Designing an antibody Fv against ribosomal protein uS8

A tryptophan set in a helix, with a phenylalanine on the loop beside it, marks the site studied here on small ribosomal subunit protein uS8 from Nitrosopumilus maritimus. All structures are computer models, and the binding effects are predicted from them rather than measured.

Target sequence: MPATNILANLFVTLYNNETRRKGECTILPTSKLGIEVLKTLQKDGYIGEFEHIDDKRGGKFKIKLLAKITKCGAISPRFKVKTDEFNNWEQQYLPAYDRGMLLVTTNQGVMSHHEATQKGIGGFLIGYVY

Starting Fv: VH: QVQLQESGPGLVKPSETLSLTCTVSGFSLRIPLIHWVRQAPGKGLEWLGVIASSGSTEYNTPFTSRLTISVDTSKNQFSLKLSSVTAADTAVYYCARFLHFALDHWGQGTLVTVSS VL: EIVLTQSPDFQSVTPKEKVTITCRASQSVINDLHWYQQKPDQSPKLLIKHASTLVSGIPSRFSGSGSGTDFTLTINSLEAEDAATYYCQQFFSGPLTFGQGTKLEIK

This is the structural model for those sequences.
Amino acid sequence: MPATNILANLFVTLYNNETRRKGECTILPTSKLGIEVLKTLQKDGYIGEFEHIDDKRGGKFKIKLLAKITKCGAISPRFKVKTDEFNNWEQQYLPAYDRGMLLVTTNQGVMSHHEATQKGIGGFLIGYVY
Amino acid sequence: QVQLQESGPGLVKPSETLSLTCTVSGFSLRIPLIHWVRQAPGKGLEWLGVIASSGSTEYNTPFTSRLTISVDTSKNQFSLKLSSVTAADTAVYYCARFLHFALDHWGQGTLVTVSS
Amino acid sequence: EIVLTQSPDFQSVTPKEKVTITCRASQSVINDLHWYQQKPDQSPKLLIKHASTLVSGIPSRFSGSGSGTDFTLTINSLEAEDAATYYCQQFFSGPLTFGQGTKLEIK
């Protein structure tokens, strides 16, 4: 499956388990992109601790849920975004009160659009959460 | 007021390239998202692709080898080219604005007939 | 790709009655599903966004419900002007897809 489809499955699993108020969930298969996305979500407080379990069959993530996710999803296509364009994409994908974050893949890895703005770097939009 | 208007030749011969433009106005966002959708006579809606005015695109899988969507921001014009057309490409072609997850404004559409 | 299946394909309805149209997705789209109305010889018009949010200017007789894979468009007390084809559309994952359409006629 293309990386976009892998992210869509990751976000659906996070969303479904959050709305059912579960304390944790499991996502498989794993991916390098998935690890980076989960690290970014954790850094900004949307999920808790997670484990990447190498089971020799594609691996899995075990993720602690914090009831902080109202909605999340992948962005397709992965729109190229310049450093001065993040506000436009906030208006497209995030609530009107500057709530939530865009997930951006950059030459320095996956990060929030807040971090990308602070660093003055652009990249490609891959998802959103709020 | 948001407006979208498609234009093009109406009749295209088989094996040739279909070329359309969508002229837009009244958008409030700096980087509008424009989708192209077509509808064969008597049939349903088929998504063709999307372009941001920054140039980023995505095409529906069956069209990736034949479809080019582009933008001229100085003219607020979006273009669609579909190569090697057949009778199956006969349809009304729409451009539509994507805003807040929805196609909220559509052009009137332009009929393109592929015929000898 | 995500396949949307509408039911019924066609329905003939008496004015003032309630109409229900369903849309089933081949996988969860959460609430990233919209409904459009297309009258003969016209462009599609957005009616409902995010499964249940009525667009400004659309009559209150239209409503939407559902999440995940099963969605419903309801028209209470059908009016003659509601004769049209109705499409559901998901944008949860590319490529964007539409249901095959439901044509409503007024008896």

Binder residues carry the prefix VH or VL, and unprefixed residues belong to the target. Numbering runs sequentially along each chain and follows no antibody scheme.

In the starting design, VH L33 and VH A52 rest on that aromatic pair, W89 and F79. CDR-H1 and CDR-H3 line the helix that runs from E85 to Y93, while the VL loops reach V12, Y15 and K71. This design is the first running best.

1. Judge the variant with VH S54D, VL S28Y and VL S93T: does predicted binding drop? Result: Yes, it drops steeply, and the edits are discarded. VH S54 in CDR-H2 only grazes K80, and the serines in CDR-L1 and CDR-L3 have no stable partner. The edits add a charge, an aromatic ring and a branched side chain, but the variant cannot be placed reliably on the target, so contacts do not explain the loss.

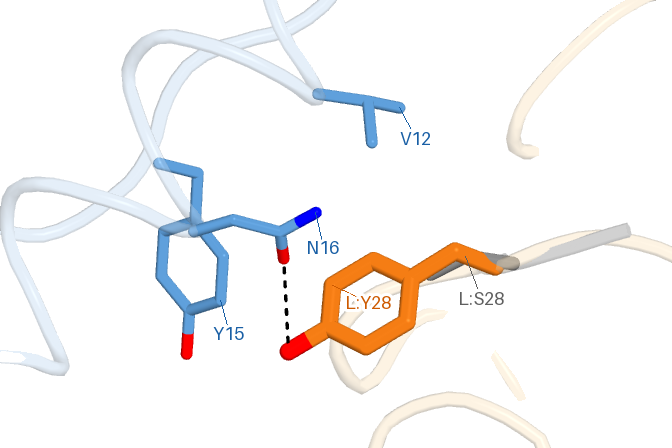
VL S28Y is shown near V12, Y15 and N16, with the old side chain gray, the new one orange and target residues blue. Here and below, any dashes link polar atoms that lie close in one sampled model; some don't hold up in repeat predictions, and the text doesn't count them.

2. Relative to the running best, would VH L29H be expected to raise or lower binding? Result: Lower it, most likely by a lot, so leucine stays. This CDR-H1 residue lies against Q91 and Q92, whereas the histidine variant has no dependable pose. A flat, polar ring may be a poor substitute for leucine against the glutamines' carbon stems.

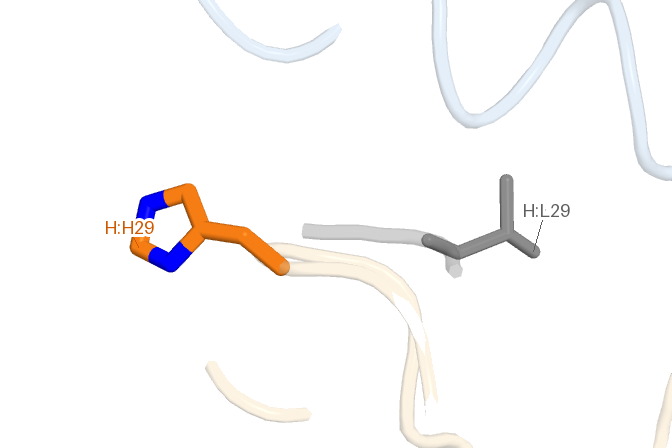
VH L29H is shown with the old binder overlaid on the new pose and no target residue near enough to draw.

3. Would the variant with VH S28G and VH F98E be preferred over the running best? Result: No, the starting design is predicted to bind far better. VH S28 in CDR-H1 has no lasting contact, and VH F98 in CDR-H3 hydrogen-bonds to Q92 through its backbone. The new contacts are uncertain. Glycine may loosen its loop, or glutamate may bring a charge where it is hard to accommodate.

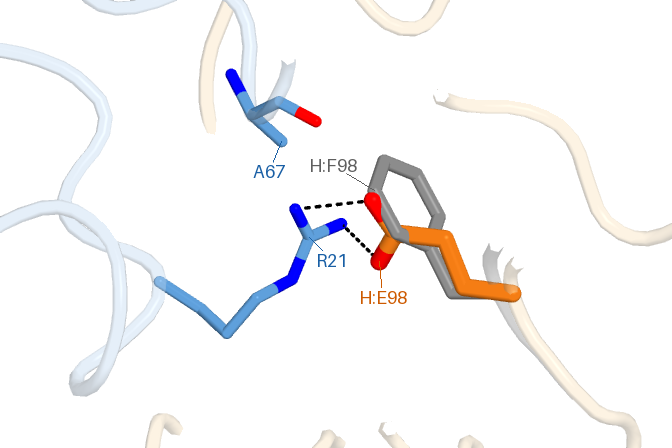
VH F98E is shown with R21 and A67, the old binder superimposed on the new pose.

4. What are VH R30N and VH E58M likely to do to binding? Result: Likely diminish it greatly, and neither is kept. In CDR-H1, arginine's salt bridge to D84 gives way to an asparagine that just brushes N88. In CDR-H2, methionine still meets P77 but lacks glutamate's hydrogen bond to S76. Despite some new packing elsewhere, VH L29 leaves Q91 and Q92, and VH I31 loses its backbone bond to N88. The lost polar contacts may be responsible, though neither edit can be singled out.

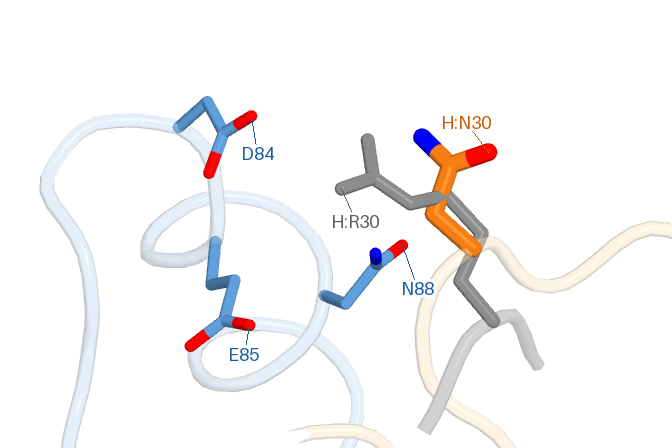
VH R30N is shown beside D84, E85 and N88.

5. Judge the VH L29K variant: does modelled binding drop? Result: Yes, it drops sharply, and the running best stands. Leucine's packing against Q91 and Q92 is replaced by no clear arrangement. As with histidine, the inference is that a polar side chain suits this position less than a hydrophobic one.

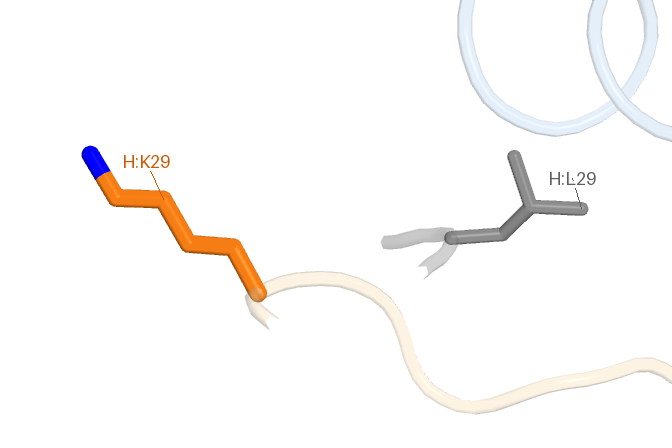
VH L29K is shown with the old binder laid over the new pose and no target residue within drawing range.

6. Would VH I31S be expected to raise or lower binding? Result: Lower it, most likely severely, so isoleucine remains. From CDR-H1, it presses against E85 and N88 and bonds to N88 through its backbone. The serine variant yields no trustworthy pose. Since serine has the same backbone groups, the missing hydrophobic bulk is the more plausible cause.

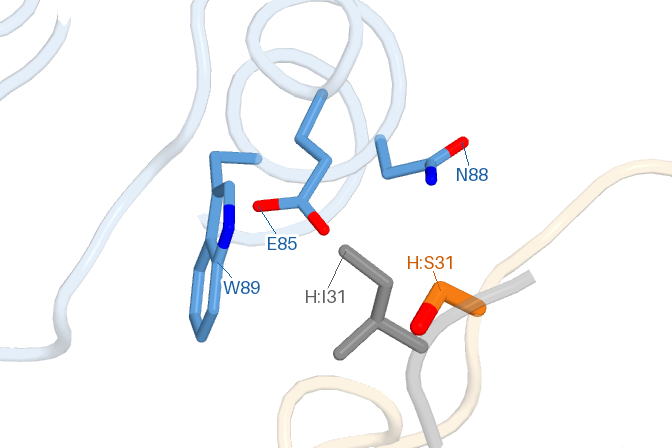
VH I31S is shown with E85, N88 and W89.

7. Would the VH R30E variant be preferred for engaging the target? Result: No, the running best binds far better in the prediction. Arginine pairs with D84, and glutamate reverses that charge close to E85 as well. Repulsion is a reasonable explanation, although the variant's placement is too uncertain to show it.

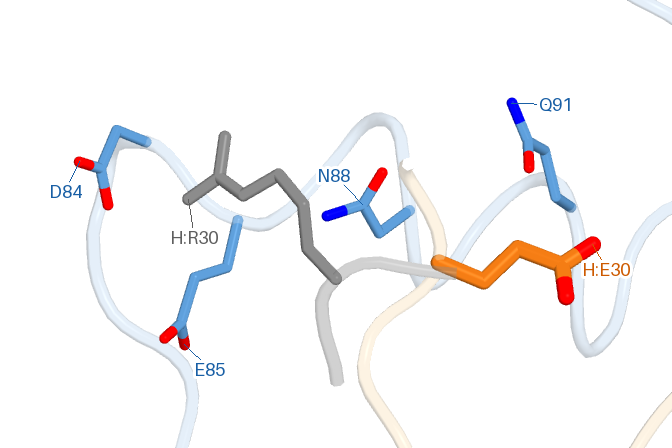
VH R30E is shown among D84, E85, N88 and Q91.

8. What are VH L29D and VH I31L likely to do to binding? Result: Likely diminish it heavily, and both are dropped. The original side chains sit along the target helix, the first at Q91 and Q92, the second at E85 and N88. Aspartate swaps a hydrophobic group for a charge, and leucine moves a branch point. With no reliable pose, their effects cannot be separated.

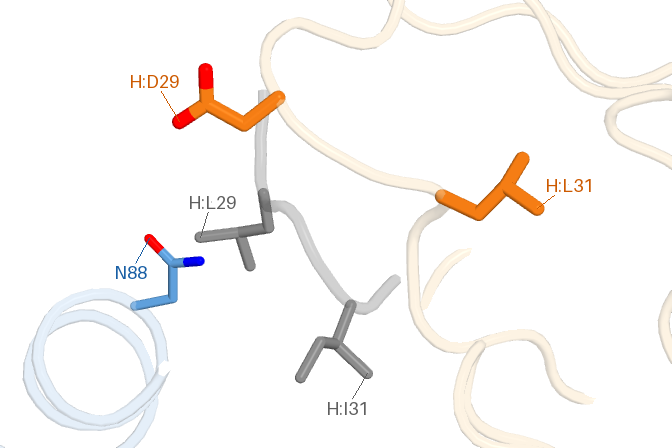
VH I31L and VH L29D are shown with N88, the old binder overlaid on the new pose.

9. Judge the variant with VH L29V, VH F101A and VL F92K: does computed binding drop? Result: Yes, by a wide margin, so the starting design stays. VH L29 contacts Q91 and Q92, VH F101 in CDR-H3 meets Y93 and Y128, and VL F92 in CDR-L3 covers V12. The variant's contacts are unresolved, but each edit removes hydrophobic surface, and any could contribute.

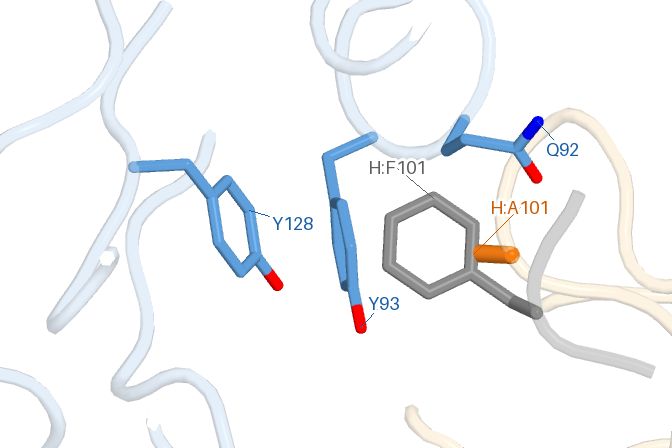
VH F101A is shown near Q92, Y93 and Y128.

10. Relative to the running best, would VH H100K, VH F101L and VL S93W be expected to raise or lower binding? Result: Raise it, most likely, and all three are carried forward. Lysine hydrogen-bonds to the backbone of L94 where histidine reached that of Q91, and the position keeps a main-chain bond with Q92. Leucine holds Y93 but gives up Y128. Tryptophan lies against T4, N5 and A8, where serine had no stable contact. The backbone bond of VH I31 also shifts from N88 to Q92. Covering more of the N-terminal helix plausibly helps, but the gain belongs to the set.

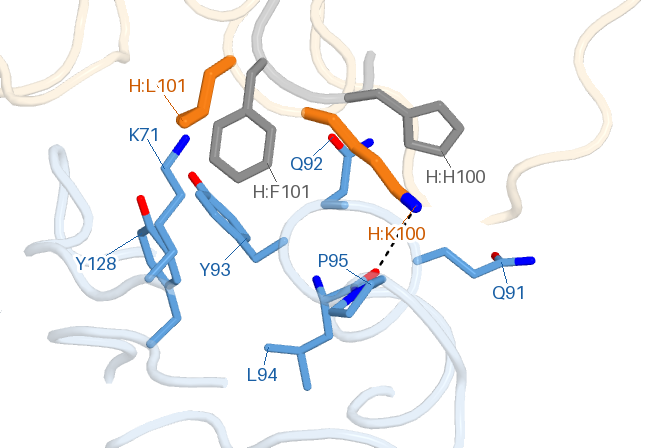
VH H100K and VH F101L are shown with K71, Q91 through P95, and Y128.

11. Would the variant with VH T57K and VH F98N be preferred over the running best? Result: Yes, it is predicted to bind better and takes over. In CDR-H2, threonine only skims P77, and lysine finds no steady partner. VH F98 by now scarcely reaches Q92 and Y93, whereas asparagine forms a backbone hydrogen bond to Q92. The smaller residue may let CDR-H3 settle differently, but other contacts with Q92 disappear, so the cause is unclear.

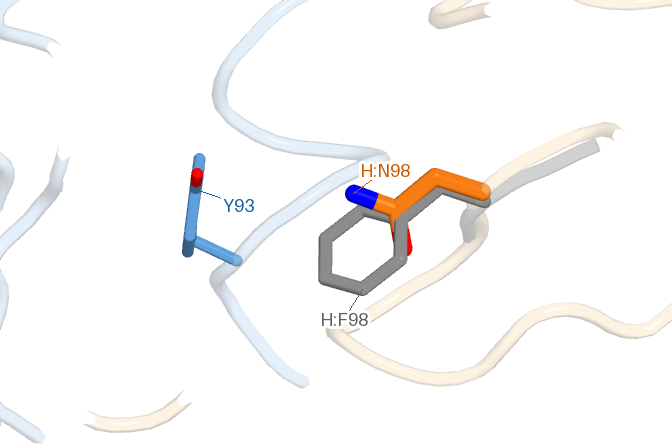
VH F98N is shown next to Y93.

12. What's VH R30K likely to do to binding? Result: Likely enhance it slightly, and the edit is kept. Arginine at this stage leans on N88, and lysine does the same, so the contacts do not explain the small gain. Unlike asparagine and glutamate, lysine preserves a positive charge near the acidic D84 and E85.

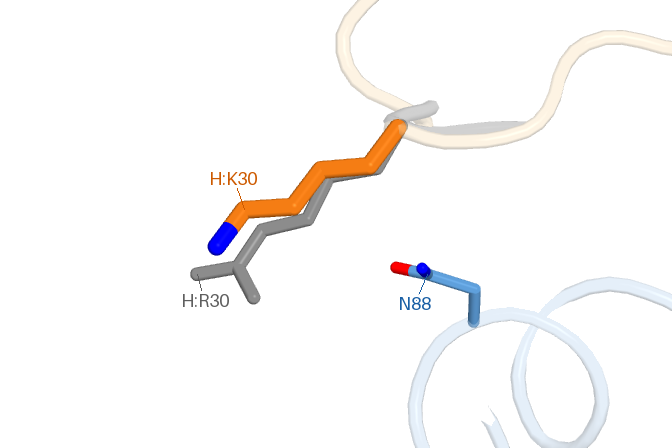
VH R30K is shown beside N88.

13. Judge the VH E58A variant: does predicted binding drop? Result: No, it climbs a little, and alanine joins the running best. Glutamate no longer bonds to S76 here, and alanine is enough to maintain the contact with P77. Elsewhere, VH K30 gains a hydrogen bond to Q91, and VH I31 and VH N98 gain bonds to Q92, while VH I31 leaves E85. The shorter side chain may allow a subtle reseating of the Fv.

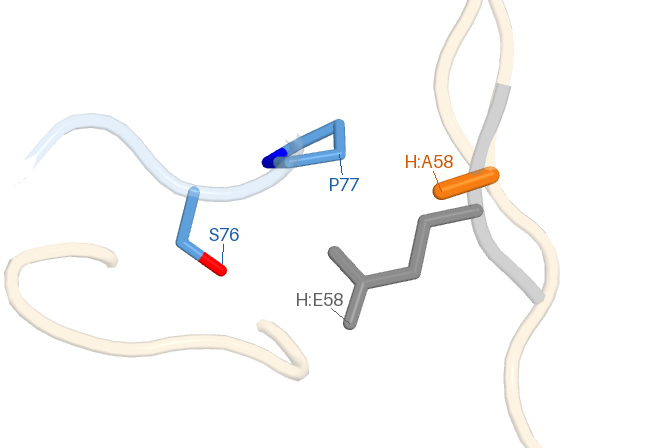
VH E58A is shown with S76 and P77.

14. Would VH A58W and VH K100T be expected to raise or lower binding? Result: Lower it, most likely by a great deal, so neither is adopted. Tryptophan reaches only P77, as alanine does. Threonine keeps a backbone bond with Q92 but loses lysine's packing there and its bond to L94. VH K30 and VH I31 come off N88 as VH P32 moves onto it. Extra bulk at one position, lost reach at the other, or both may shift the interface.

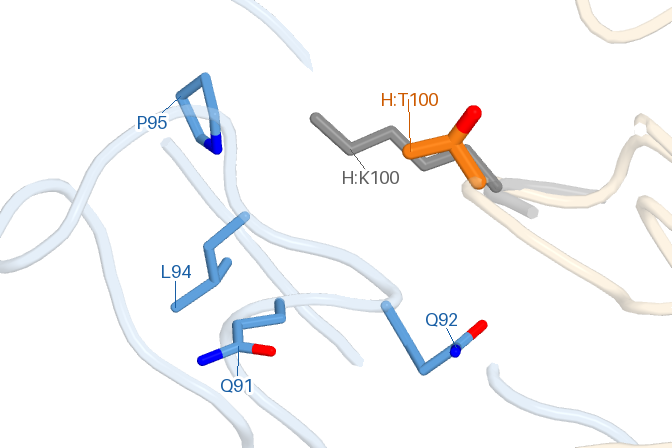
VH K100T is shown with Q91, Q92, L94 and P95.

15. Would the VH S28L variant be preferred over the running best? Result: No; predicted binding is about equal, so serine stays. Its faint touch on Q91 becomes a backbone hydrogen bond, which makes no direct use of leucine's side chain. Meanwhile VL Q27 picks up P2 and A3, and VL W93 loses T4. These changes may offset one another.

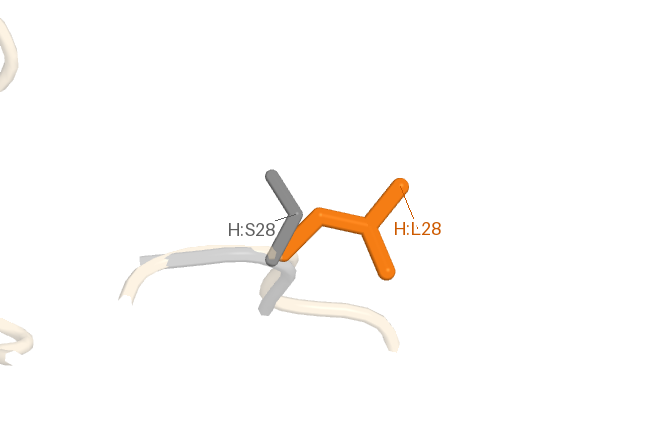
VH S28L is shown with no target residue close enough to draw.

The overall best is the design from trial 13, predicted to bind far better than the start and modelled with a confident interface. It carries VH R30K, VH T57K, VH E58A, VH F98N, VH H100K, VH F101L and VL S93W.

Final Fv: VH: QVQLQESGPGLVKPSETLSLTCTVSGFSLKIPLIHWVRQAPGKGLEWLGVIASSGSKAYNTPFTSRLTISVDTSKNQFSLKLSSVTAADTAVYYCARNLKLALDHWGQGTLVTVSS VL: EIVLTQSPDFQSVTPKEKVTITCRASQSVINDLHWYQQKPDQSPKLLIKHASTLVSGIPSRFSGSGSGTDFTLTINSLEAEDAATYYCQQFFWGPLTFGQGTKLEIK

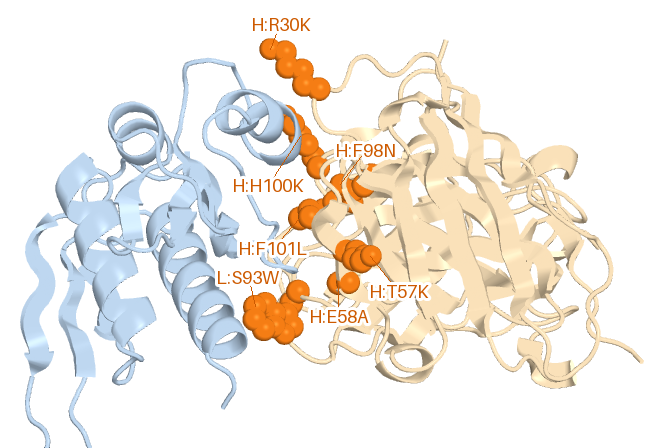
The whole final complex is shown with the target pale blue, the binder pale orange and the side chains that differ from the start as orange spheres.

What does this target want from a binder? Along the helix bearing N88, Q91 and Q92, the predictions favor hydrophobic side chains at VH L29 and VH I31, with a positive charge between them at VH K30. They slightly prefer the small VH A58 to glutamate against P77. They also favor VH N98 bonding to Q92, the long VH K100 reaching L94, and the broad ring of VL W93 on the N-terminal helix, though each arrives alongside other edits.

The models retain VH L33 and VH A52 on F79 and W89, and VL N31 and VL D32 as polar partners of K71, but no trial varies them. The predictions argue against polar replacements for VH L29 or VH I31, an acidic residue in place of VH K30, and enlarging VH A58 while shortening VH K100.